Biochemist: What is the target, and where does the binder sit?

Structural biologist: It is the reductase component of a 4-hydroxyphenylacetate 3-monooxygenase from Endozoicomonadaceae. The site is a patch of strands and connecting loops, addressed by a 91-residue minibinder. All structures and binding effects we discuss are computed, not measured.

Biochemist: The target sequence is: MSESVKMIADQQPQLADQFRQAMRELAAAVHVITTGDVNQRSGLTATAVCSLSMEPASILVCVNKSASAMPLLEKSGQFCVNILGQQQSSVADVFAGRTGCEAHERFEEAGSWTPAWDGVEMLDGALANVVCDLTSAVESGTHVICIGQVKEVRLASGSAPLIYSRQGYDTLLSTAQTSAAV

The starting binder is: MRVIREVSNPDFDEAAEDFERQLREAGLLSFDIEVILYRDPETGELVVEIILGPPEDATPEERRRVFRAIREFARQLNERGIEEVKLRGAR

The predicted pose of the binder on its target:
Amino acid sequence: MSESVKMIADQQPQLADQFRQAMRELAAAVHVITTGDVNQRSGLTATAVCSLSMEPASILVCVNKSASAMPLLEKSGQFCVNILGQQQSSVADVFAGRTGCEAHERFEEAGSWTPAWDGVEMLDGALANVVCDLTSAVESGTHVICIGQVKEVRLASGSAPLIYSRQGYDTLLSTAQTSAAV
Amino acid sequence: MRVIREVSNPDFDEAAEDFERQLREAGLLSFDIEVILYRDPETGELVVEIILGPPEDATPEERRRVFRAIREFARQLNERGIEEVKLRGAR
């Protein structure tokens, strides 16, 4: 094997691994995305969430095409972004599939839920619940970019956010708390 | 509760009567609920649409209770072969 062929082979495995390592440094708020209608409910844990627009109020979520919630998300045309507090890591674990139950059973295993007026579940005690109509779904590689227009919001006075960083859960200190010195 | 029938269906009528009884027994008649039975012009399938108008002071407990009744109604409709059930909340 020539030197140049050996270098090409080494780079391909290293790029995927380097990308995974880089993404571990991206601290992100933990969310549970819930979806469904009057008959069915599903959900998944996600970190690929961001605000998109204020006029109209819009948010996006990147969802794996193979996620068990994806068919219901497309069928129901609605979802809720539940922004988790630091005390809700057990809910995050269940909806990430780490406890082995089926996707439709996750709601009974963890969390307390109140339906939004259009029927999608809102996680009680979350920092915020952002209920959306699905307005666009753009496939890209292994994932779908799901764009939602906001139609209902519930806020809670809450604890610090649940953060995912370096393969573990963490939280944030309030800047106001750290500035209370002297 | 208000029921609008664009088509006739006795199985729907039975389920709708049970639904209204559940709302009454749970003390939820203050919810402005409209139930519409129609045939989808594009697919030809029977559809039930539920339009939910909560009172301004609806509590989280009342919300959970009305949704329990709505989901039971949808389940009964599904058992009777009416599988297209839609819910729309107040805007």
């Amino acid at each position: 094997m020539s030197e140049s062929v050996k270098m090409i082979a080494d780079q391909q495995p290293q790029l995927a691994d380097q990308f995974r390592q880089a993404m571990r440094e991206l601290a992100a708020a933990v969310h549970v995305i819930t979806t469904g209608d009057v008959n069915q409910r599903s959900g998944l844990t996600a970190t690929a969430v961001c605000s998109l627009s204020m006029e109209p109020a819009s948010i996006l979520v990147c969802v794996n095409k193979s996620a068990s919630a994806m068919p219901l998300l497309e069928k129901s045309g609605q979802f809720c972004v539940n922004i988790l507090g630091q005390q809700q890591s057990s809910v995050a674990d269940v909806f990430a599939g780490r406890t082995g139950c089926e996707a439709h059973e996750r709601f009974e295993e963890a969390g307390s839920w109140t339906p939004a007026w259009d029927g999608v579940e809102m996680l009680d005690g979350a920092l915020a619940n952002v209920v959306c109509d699905l307005t666009s779904a753009v496939e890209s590689g292994t994932h779908v970019i799901c764009i939602g227009q906001v139609k209902e919001v519930r806020l809670a006075s809450g604890s610090a956010p649940l953060i995912y960083s370096r393969q573990g859960y963490d939280t944030l200190l309030s800047t106001a708390q750290t500035s209370a010195a002297v | 509760m208000r029921v609008i029938r664009e088509v006739s269906n006795p199985d729907f009528d039975e389920a709708a009567e049970d639904f209204e009884r559940q709302l009454r027994e749970a003390g939820l008649l203050s919810f402005d609920i409209e139930v519409i039975l129609y045939r989808d012009p594009e697919t030809g399938e029977l559809v039930v649409e539920i339009i939910l108008g909560p009172p301004e002071d609806a509590t989280p407990e009342e919300r959970r209770r009305v949704f329990r009744a709505i989901r039971e109604f949808a389940r009964q409709l599904n058992e009777r072969g009416i599988e297209e059930v839609k819910l729309r909340g107040a805007r």

Each step is compared with the running best, initially this binder. What do Asn78His and Gly89Arg together do to the strength of the complex?

Structural biologist: They are predicted to strengthen it, and the pair becomes the running best. On the binder's second helix, Asn78 only grazes target Asn39, whereas histidine rests against it and forms a hydrogen bond. On the fourth strand, Arg89 keeps glycine's backbone hydrogen bond to target Asp118 and adds a long side chain against target Trp117. Binder Ala74 and Val85 lose target Val38, and binder Arg91 loses its salt bridge to Asp118. The gains seem to outweigh that, but neither mutation can be credited alone.

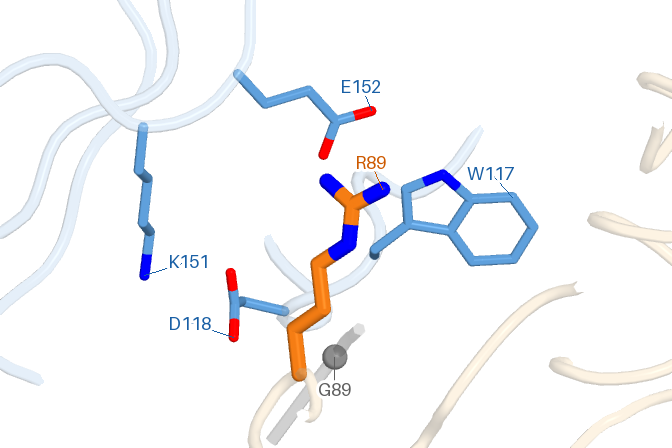
Gly89Arg beside target Trp117, Asp118, Lys151 and Glu152, with the old side chain gray, the new one orange and target residues blue. These views use one predicted model apiece and draw its polar contacts as dashes; a bond that most other predictions lack is treated as absent in the text.

Biochemist: Should Phe67Tyr go into affinity maturation?

Structural biologist: No; predicted binding falls sharply. Phe67, on the second helix, lies against target Pro115, Ala116, Trp117 and Gly119. Tyrosine hydrogen-bonds to the target backbone at Asp37 and Gly119 and reaches Val38, but leaves Ala116 and Trp117. A hydroxyl must shed water to enter an interface, and these bonds may not repay that cost.

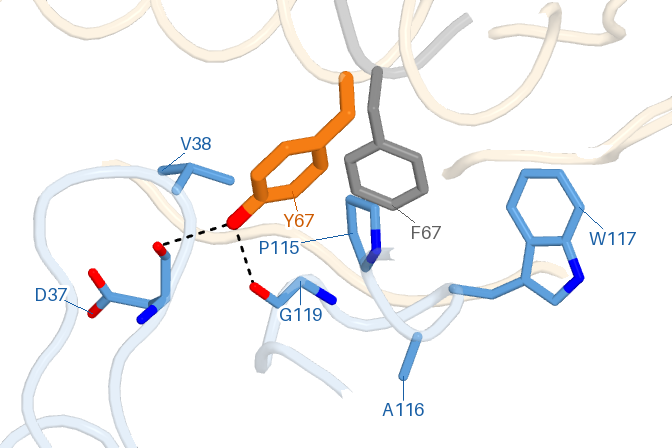
Phe67Tyr with target Asp37, Val38, Pro115, Ala116, Trp117 and Gly119.

Biochemist: How would Gln22Lys affect complex formation?

Structural biologist: It is predicted to leave it essentially unaffected, so Gln22 stays. Neither side chain at this first-helix position makes lasting contact with the target, leaving the added charge without a partner there.

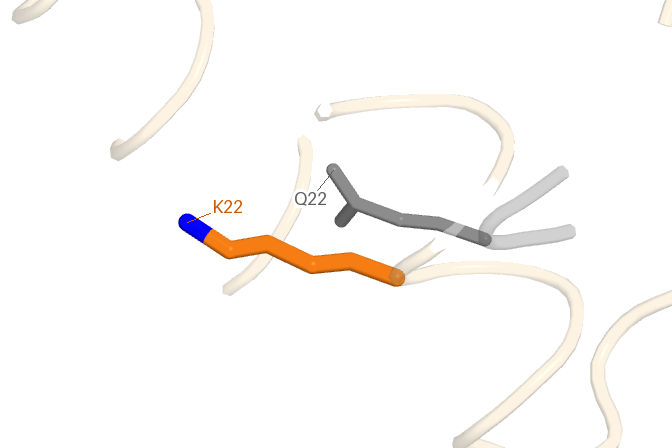
Gln22Lys, with no target residue near enough to draw.

Biochemist: What do Glu56Tyr and Ile70Leu do to the strength of the complex?

Structural biologist: Nothing notable in the prediction, and the pair is set aside. Loop position 56 stays clear of the target with either residue. On the second helix, Ile70 presses against target Val38, while leucine only brushes it. Binder Ala74 regains Val38, Arg63 leans on target Pro115, and Arg64 bonds to the backbone of target Trp113, but Arg89 loses its backbone bond to target Asp118.

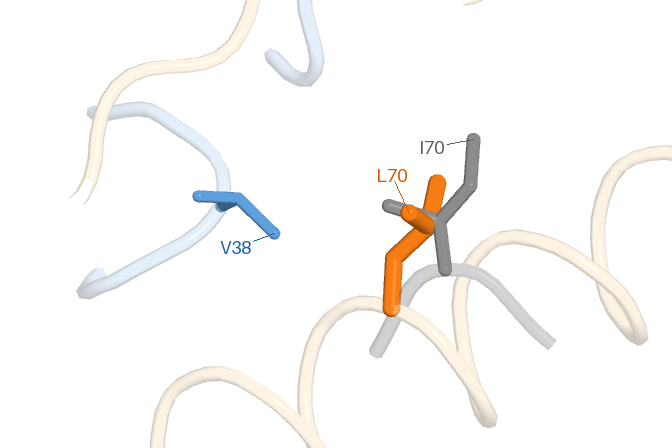
Ile70Leu beside target Val38.

Biochemist: Are Arg63Tyr and His78Tyr worth taking forward?

Structural biologist: No; they are predicted to undermine binding severely. Both sit on the second helix. Arg63 lies against target Thr114 and Trp117, hydrogen-bonds to the Pro115 backbone and forms a salt bridge with Glu152, while His78 holds target Asn39. Tyrosine cannot supply arginine's charge and is bulkier than histidine. The variant cannot be placed reliably on the target, however, so its contacts are unknown and the blame cannot be divided.

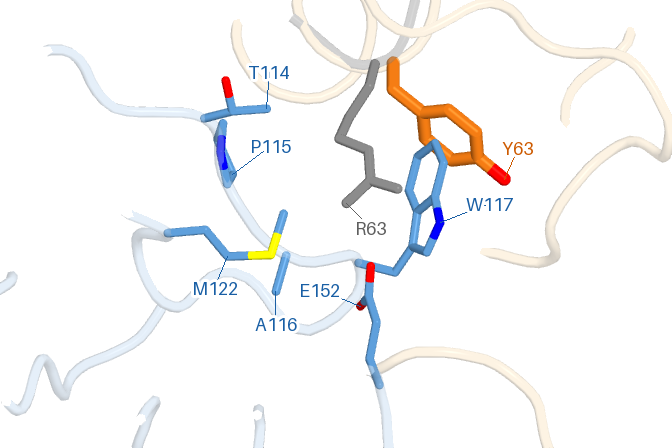
Arg63Tyr, with the variant laid onto the earlier pose, beside target Thr114, Pro115, Ala116, Trp117, Met122 and Glu152.

Biochemist: What would you predict for Ile70Leu alone?

Structural biologist: Complex formation is predicted to be favored, and this becomes the running best. Leucine again touches target Val38 more lightly than isoleucine, while binder Ala74 settles against it. Binder Arg63 loses target Thr114, Leu87 loses target Asp118, and Arg89 loses its backbone bond there. These contacts do not explain the gain. Leucine generally suits helices better than beta-branched isoleucine, which may contribute, although no benefit appears when Glu56Tyr accompanies it.

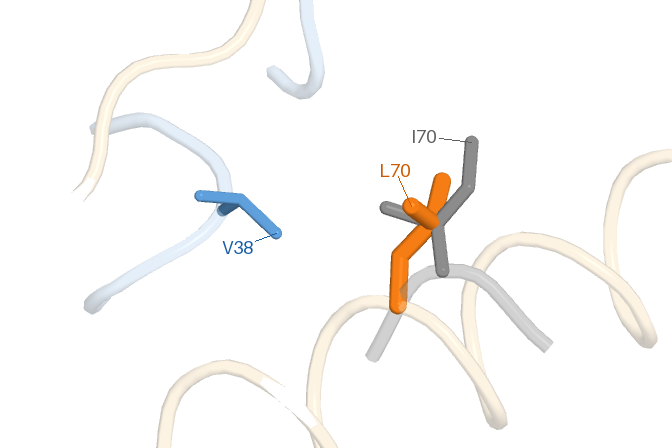
Ile70Leu with target Val38.

Biochemist: How does Arg24Glu change the strength of the complex?

Structural biologist: Hardly at all, by prediction, so Arg24 remains. Both residues at this first-helix position stay off the target, which probably explains why even reversing the charge matters so little.

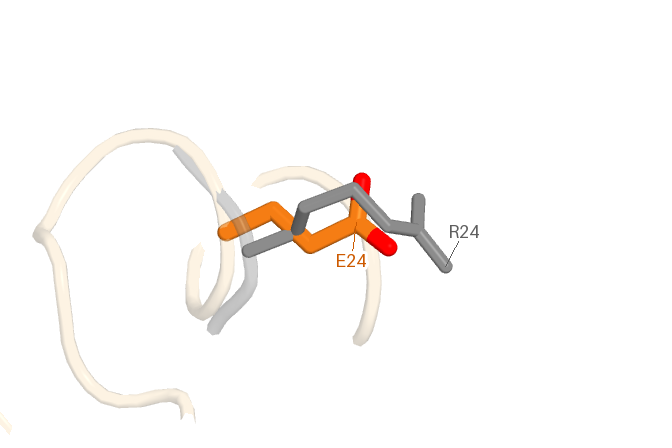
Arg24Glu, with no target residue within drawing range.

Biochemist: Should Phe67Tyr go forward if paired with Val85Ile?

Structural biologist: No; modelled binding is far weaker. On the fourth strand, Ile85 retains valine's backbone hydrogen bond to target Asn39. Tyr67 this time keeps phenylalanine's contacts with target Pro115, Trp117 and Gly119, and adds backbone hydrogen bonds at Ala116, Trp117 and Gly119. Since tyrosine also fares badly alone, it is the likelier culprit. Losing Trp117 cannot be the common cause, but the cost of burying a hydroxyl could be.

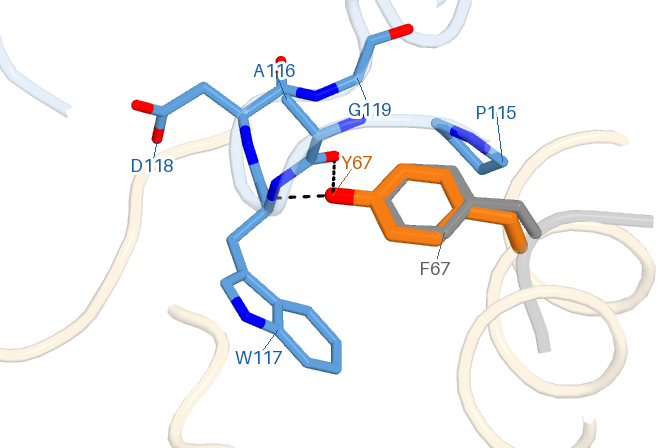
Phe67Tyr among target Pro115, Ala116, Trp117, Asp118 and Gly119.

Biochemist: What is the forecast for Glu56Tyr with Val66Ile?

Structural biologist: Complex formation is predicted to be about the same, and neither is kept. Tyr56 now reaches target Trp117, which glutamate does not, while Ile66 on the second helix gives up valine's faint touch with that ring. Binder Phe31 and Pro54 also lose Trp117, though Arg63 regains target Thr114 and Arg89 forms a salt bridge with target Asp118. It looks like an even exchange.

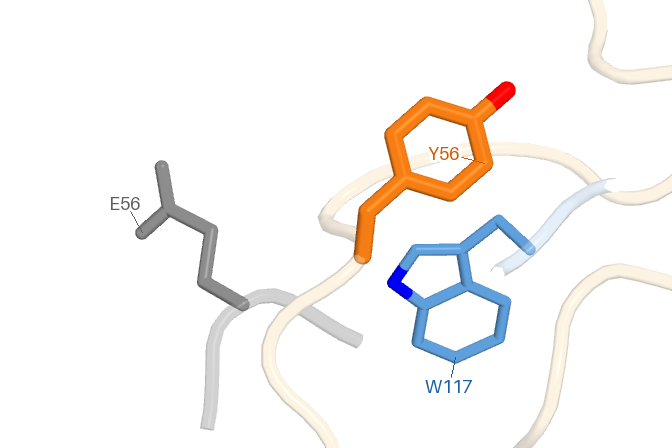
Glu56Tyr beside target Trp117, with the old binder laid onto the new pose.

Biochemist: What does Glu83Lys do to binding strength?

Structural biologist: Nothing appreciable is predicted, so Glu83 stays. The target site carries several acidic residues, but this binder loop position does not engage it with either charge.

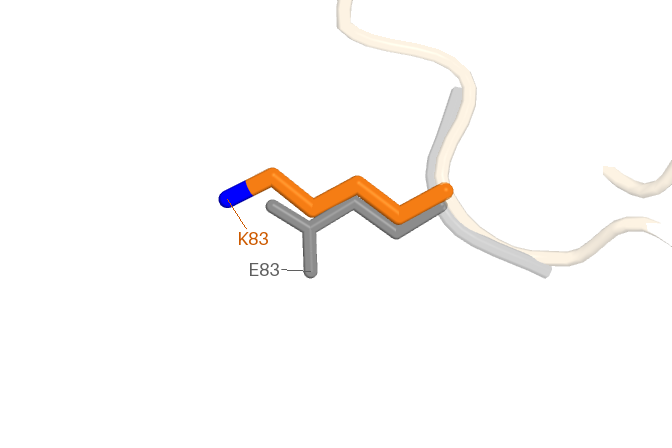
Glu83Lys, with no target residue close enough to show.

Biochemist: Do Arg63Leu and Arg71Ala belong in affinity maturation?

Structural biologist: No; they are predicted to weaken binding greatly. Leu63 touches target Pro115 but loses arginine's backbone bond there, its Trp117 contact and its Glu152 salt bridge. Arg71, also on the second helix, lies against target Val38, bonds to the Gly119 backbone and pairs with Glu121, despite the like charge of target Arg41 nearby. Alanine merely skims Val38. The binder moves, its Phe31, Pro54 and Ala58 leave Trp117, and its Arg64 gains target Trp113 and Pro115 while approaching Arg41. The arginines probably help hold the helix in register.

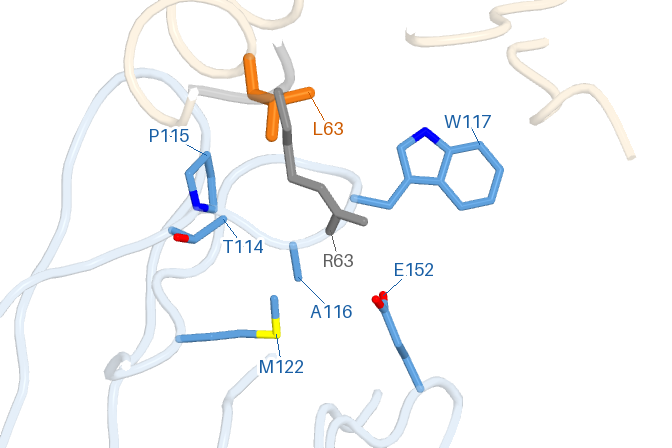
Arg63Leu with target Thr114, Pro115, Ala116, Trp117, Met122 and Glu152.

Biochemist: How should Phe31Thr affect complex formation?

Structural biologist: It is predicted to be disfavored, so Phe31 stays. That loop phenylalanine rests against target Trp117, and the small, polar threonine does not reach. Binder Pro55 replaces Pro54 against the tryptophan, and Arg89 pairs with target Asp118, but apparently neither makes up for the missing aromatic surface.

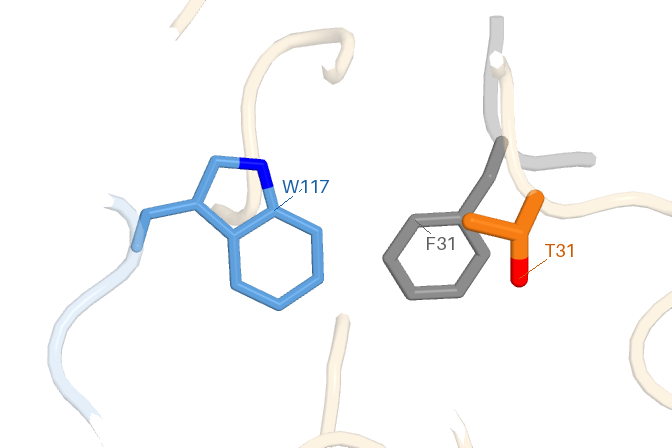
Phe31Thr beside target Trp117.

Biochemist: What do Pro54Leu and Arg64Met do to the strength of the complex?

Structural biologist: They weaken it greatly in the prediction and are dropped. Leu54 keeps the loop's contact with target Trp117, but lacks proline's rigidity. On the second helix, Met64 still lies against target Thr114 but loses arginine's hydrogen bond to it. Binder Arg71 also leaves target Val38, while Arg89 gains the Asp118 salt bridge. A looser loop, the lost bond or both could be responsible.

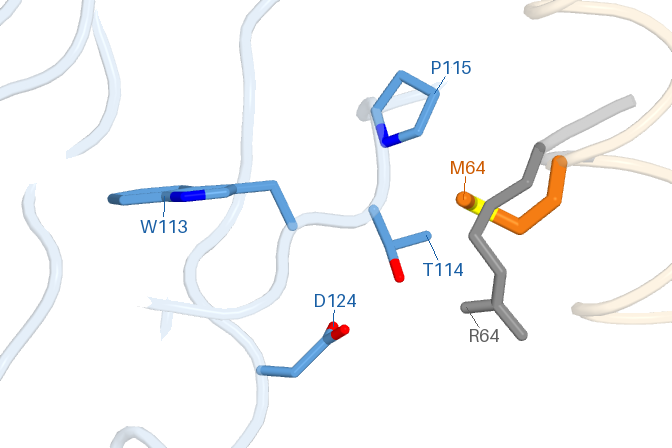
Arg64Met with target Trp113, Thr114, Pro115 and Asp124.

Biochemist: Should Arg63Leu go forward by itself?

Structural biologist: No; it is predicted to reduce binding. Leucine lies against target Pro115 and Trp117, but can form neither the Pro115 backbone bond nor the Glu152 salt bridge. Binder Arg64 picks up target Trp113, and Ala74 loses Val38. Arginine's polar tip therefore seems to matter here. The loss is smaller than with Arg71Ala included, suggesting that Arg71 contributes too.

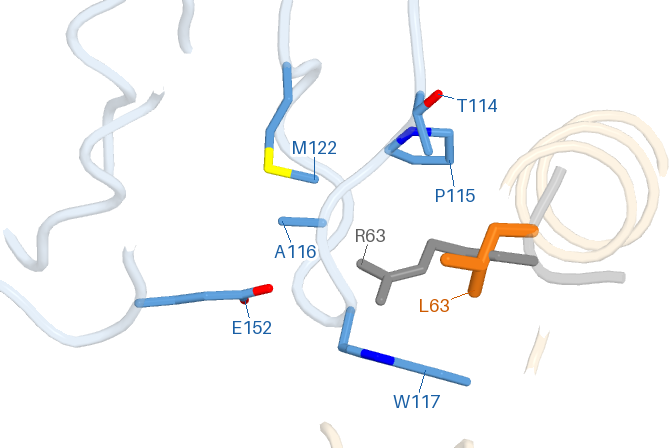
Arg63Leu beside target Thr114, Pro115, Ala116, Trp117, Met122 and Glu152.

Biochemist: What do you expect from Pro54Gln with Ala58Gly?

Structural biologist: Complex formation is predicted to be disfavored, so both are left out. Gln54 keeps proline's contact with target Trp117 and adds a hydrogen bond, while Gly58, in the same loop, loses alanine's contact with the ring. Binder Arg89 gains salt bridges to target Asp118 and Glu152. Both mutations free the backbone, so greater flexibility and the missing methyl group may outweigh the polar gains.

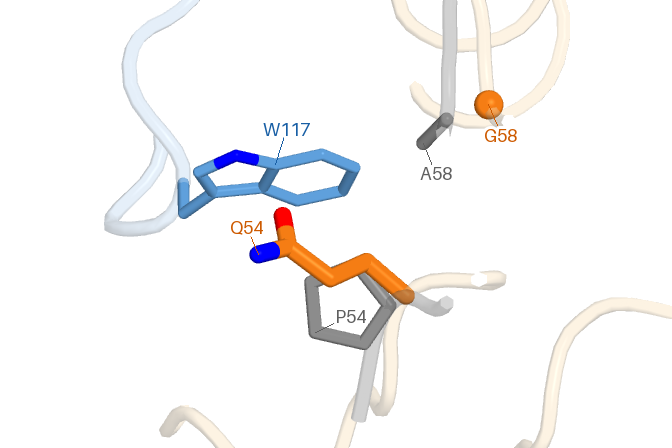
Pro54Gln and Ala58Gly around target Trp117.

Biochemist: How do Ala58Leu and Phe67Met change the strength of the complex?

Structural biologist: They are predicted to weaken it and are not kept. Leu58 still meets target Trp117, and Met67 retains Pro115 and Trp117 but loses Gly119. The binder repositions: its Pro55 and Val66 settle against Trp117 as Pro54 leaves, Arg63 loses its bonds to target Pro115 and Glu152, and Arg64 approaches the like-charged target Arg154. Either leucine's extra bulk or the loss of the flat ring might drive that movement.

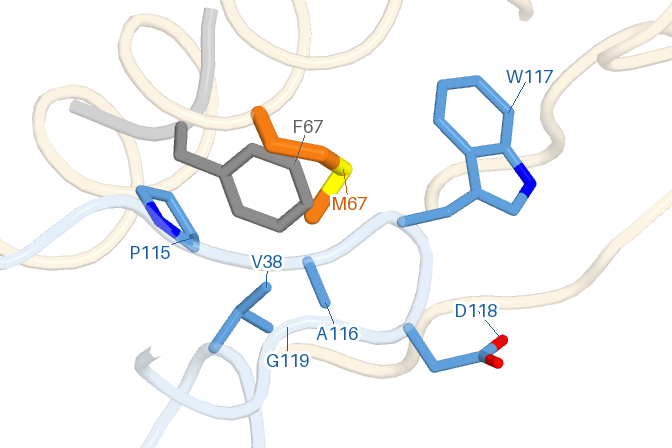
Phe67Met with target Val38, Pro115, Ala116, Trp117, Asp118 and Gly119.

Biochemist: Should Phe31Tyr and Phe67Leu enter affinity maturation?

Structural biologist: No; predicted binding declines. Tyr31 preserves the aromatic contact with target Trp117, and binder Val66 moves against that residue too. Leu67, like methionine, keeps target Pro115 and Trp117 but loses Gly119. This suggests that phenylalanine covers the patch better, though a cost from Tyr31 cannot be excluded.

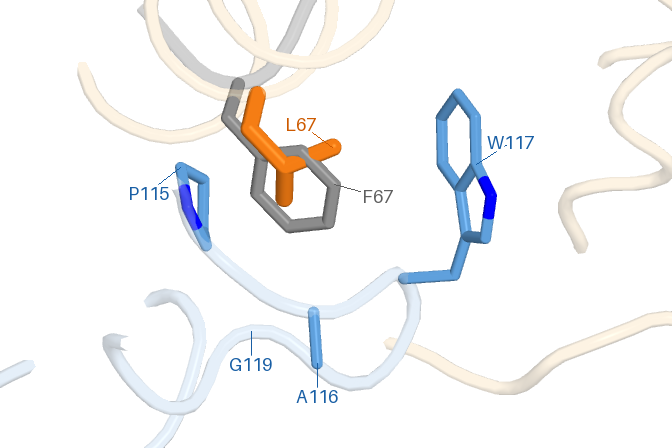
Phe67Leu with target Pro115, Ala116, Trp117 and Gly119.

Biochemist: Which design comes out best overall?

Structural biologist: The one carrying Ile70Leu, Asn78His and Gly89Arg. It is predicted to bind far better than the starting binder, and its interface is modelled with confidence.

Its sequence is: MRVIREVSNPDFDEAAEDFERQLREAGLLSFDIEVILYRDPETGELVVEIILGPPEDATPEERRRVFRALREFARQLHERGIEEVKLRRAR

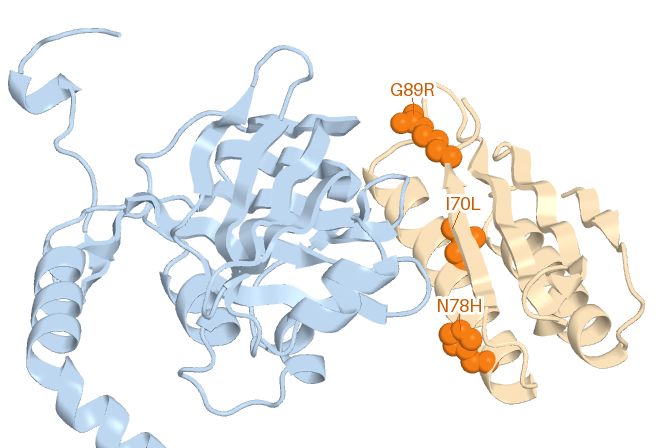
The whole final complex, with the target pale blue, the binder pale orange and side chains that differ from the start as orange spheres.

Biochemist: So what does this target want from a binder?

Structural biologist: The predictions favor enclosing target Trp117 with binder Phe31, Leu52, Pro54, Ala58 and Phe67, joined by the side chains of Arg63 and Arg89. Position 31 seems to need an aromatic ring, and position 67 a plain phenyl ring spanning target Pro115, Trp117 and Gly119. Proline at 54 and alanine at 58 look worth retaining, although each is changed only alongside another mutation.

Around that core, they favor arginines on the second helix: Arg63 for the target's Pro115 backbone and Glu152, Arg71 for its Gly119 backbone and Glu121, and, less certainly, Arg64 for its Thr114. At the other edge, binder Ala74 and Leu87 cover target Val38, with leucine preferred at nearby position 70, while His78 and the Val85 backbone hydrogen-bond to target Asn39.

They argue against tyrosine at 67, removing those arginines, or thinning the cover around Trp117. Charge changes at binder positions 22, 24 and 83 offer no predicted gain, and extra hydrogen bonds or salt bridges do not by themselves mean better predicted binding.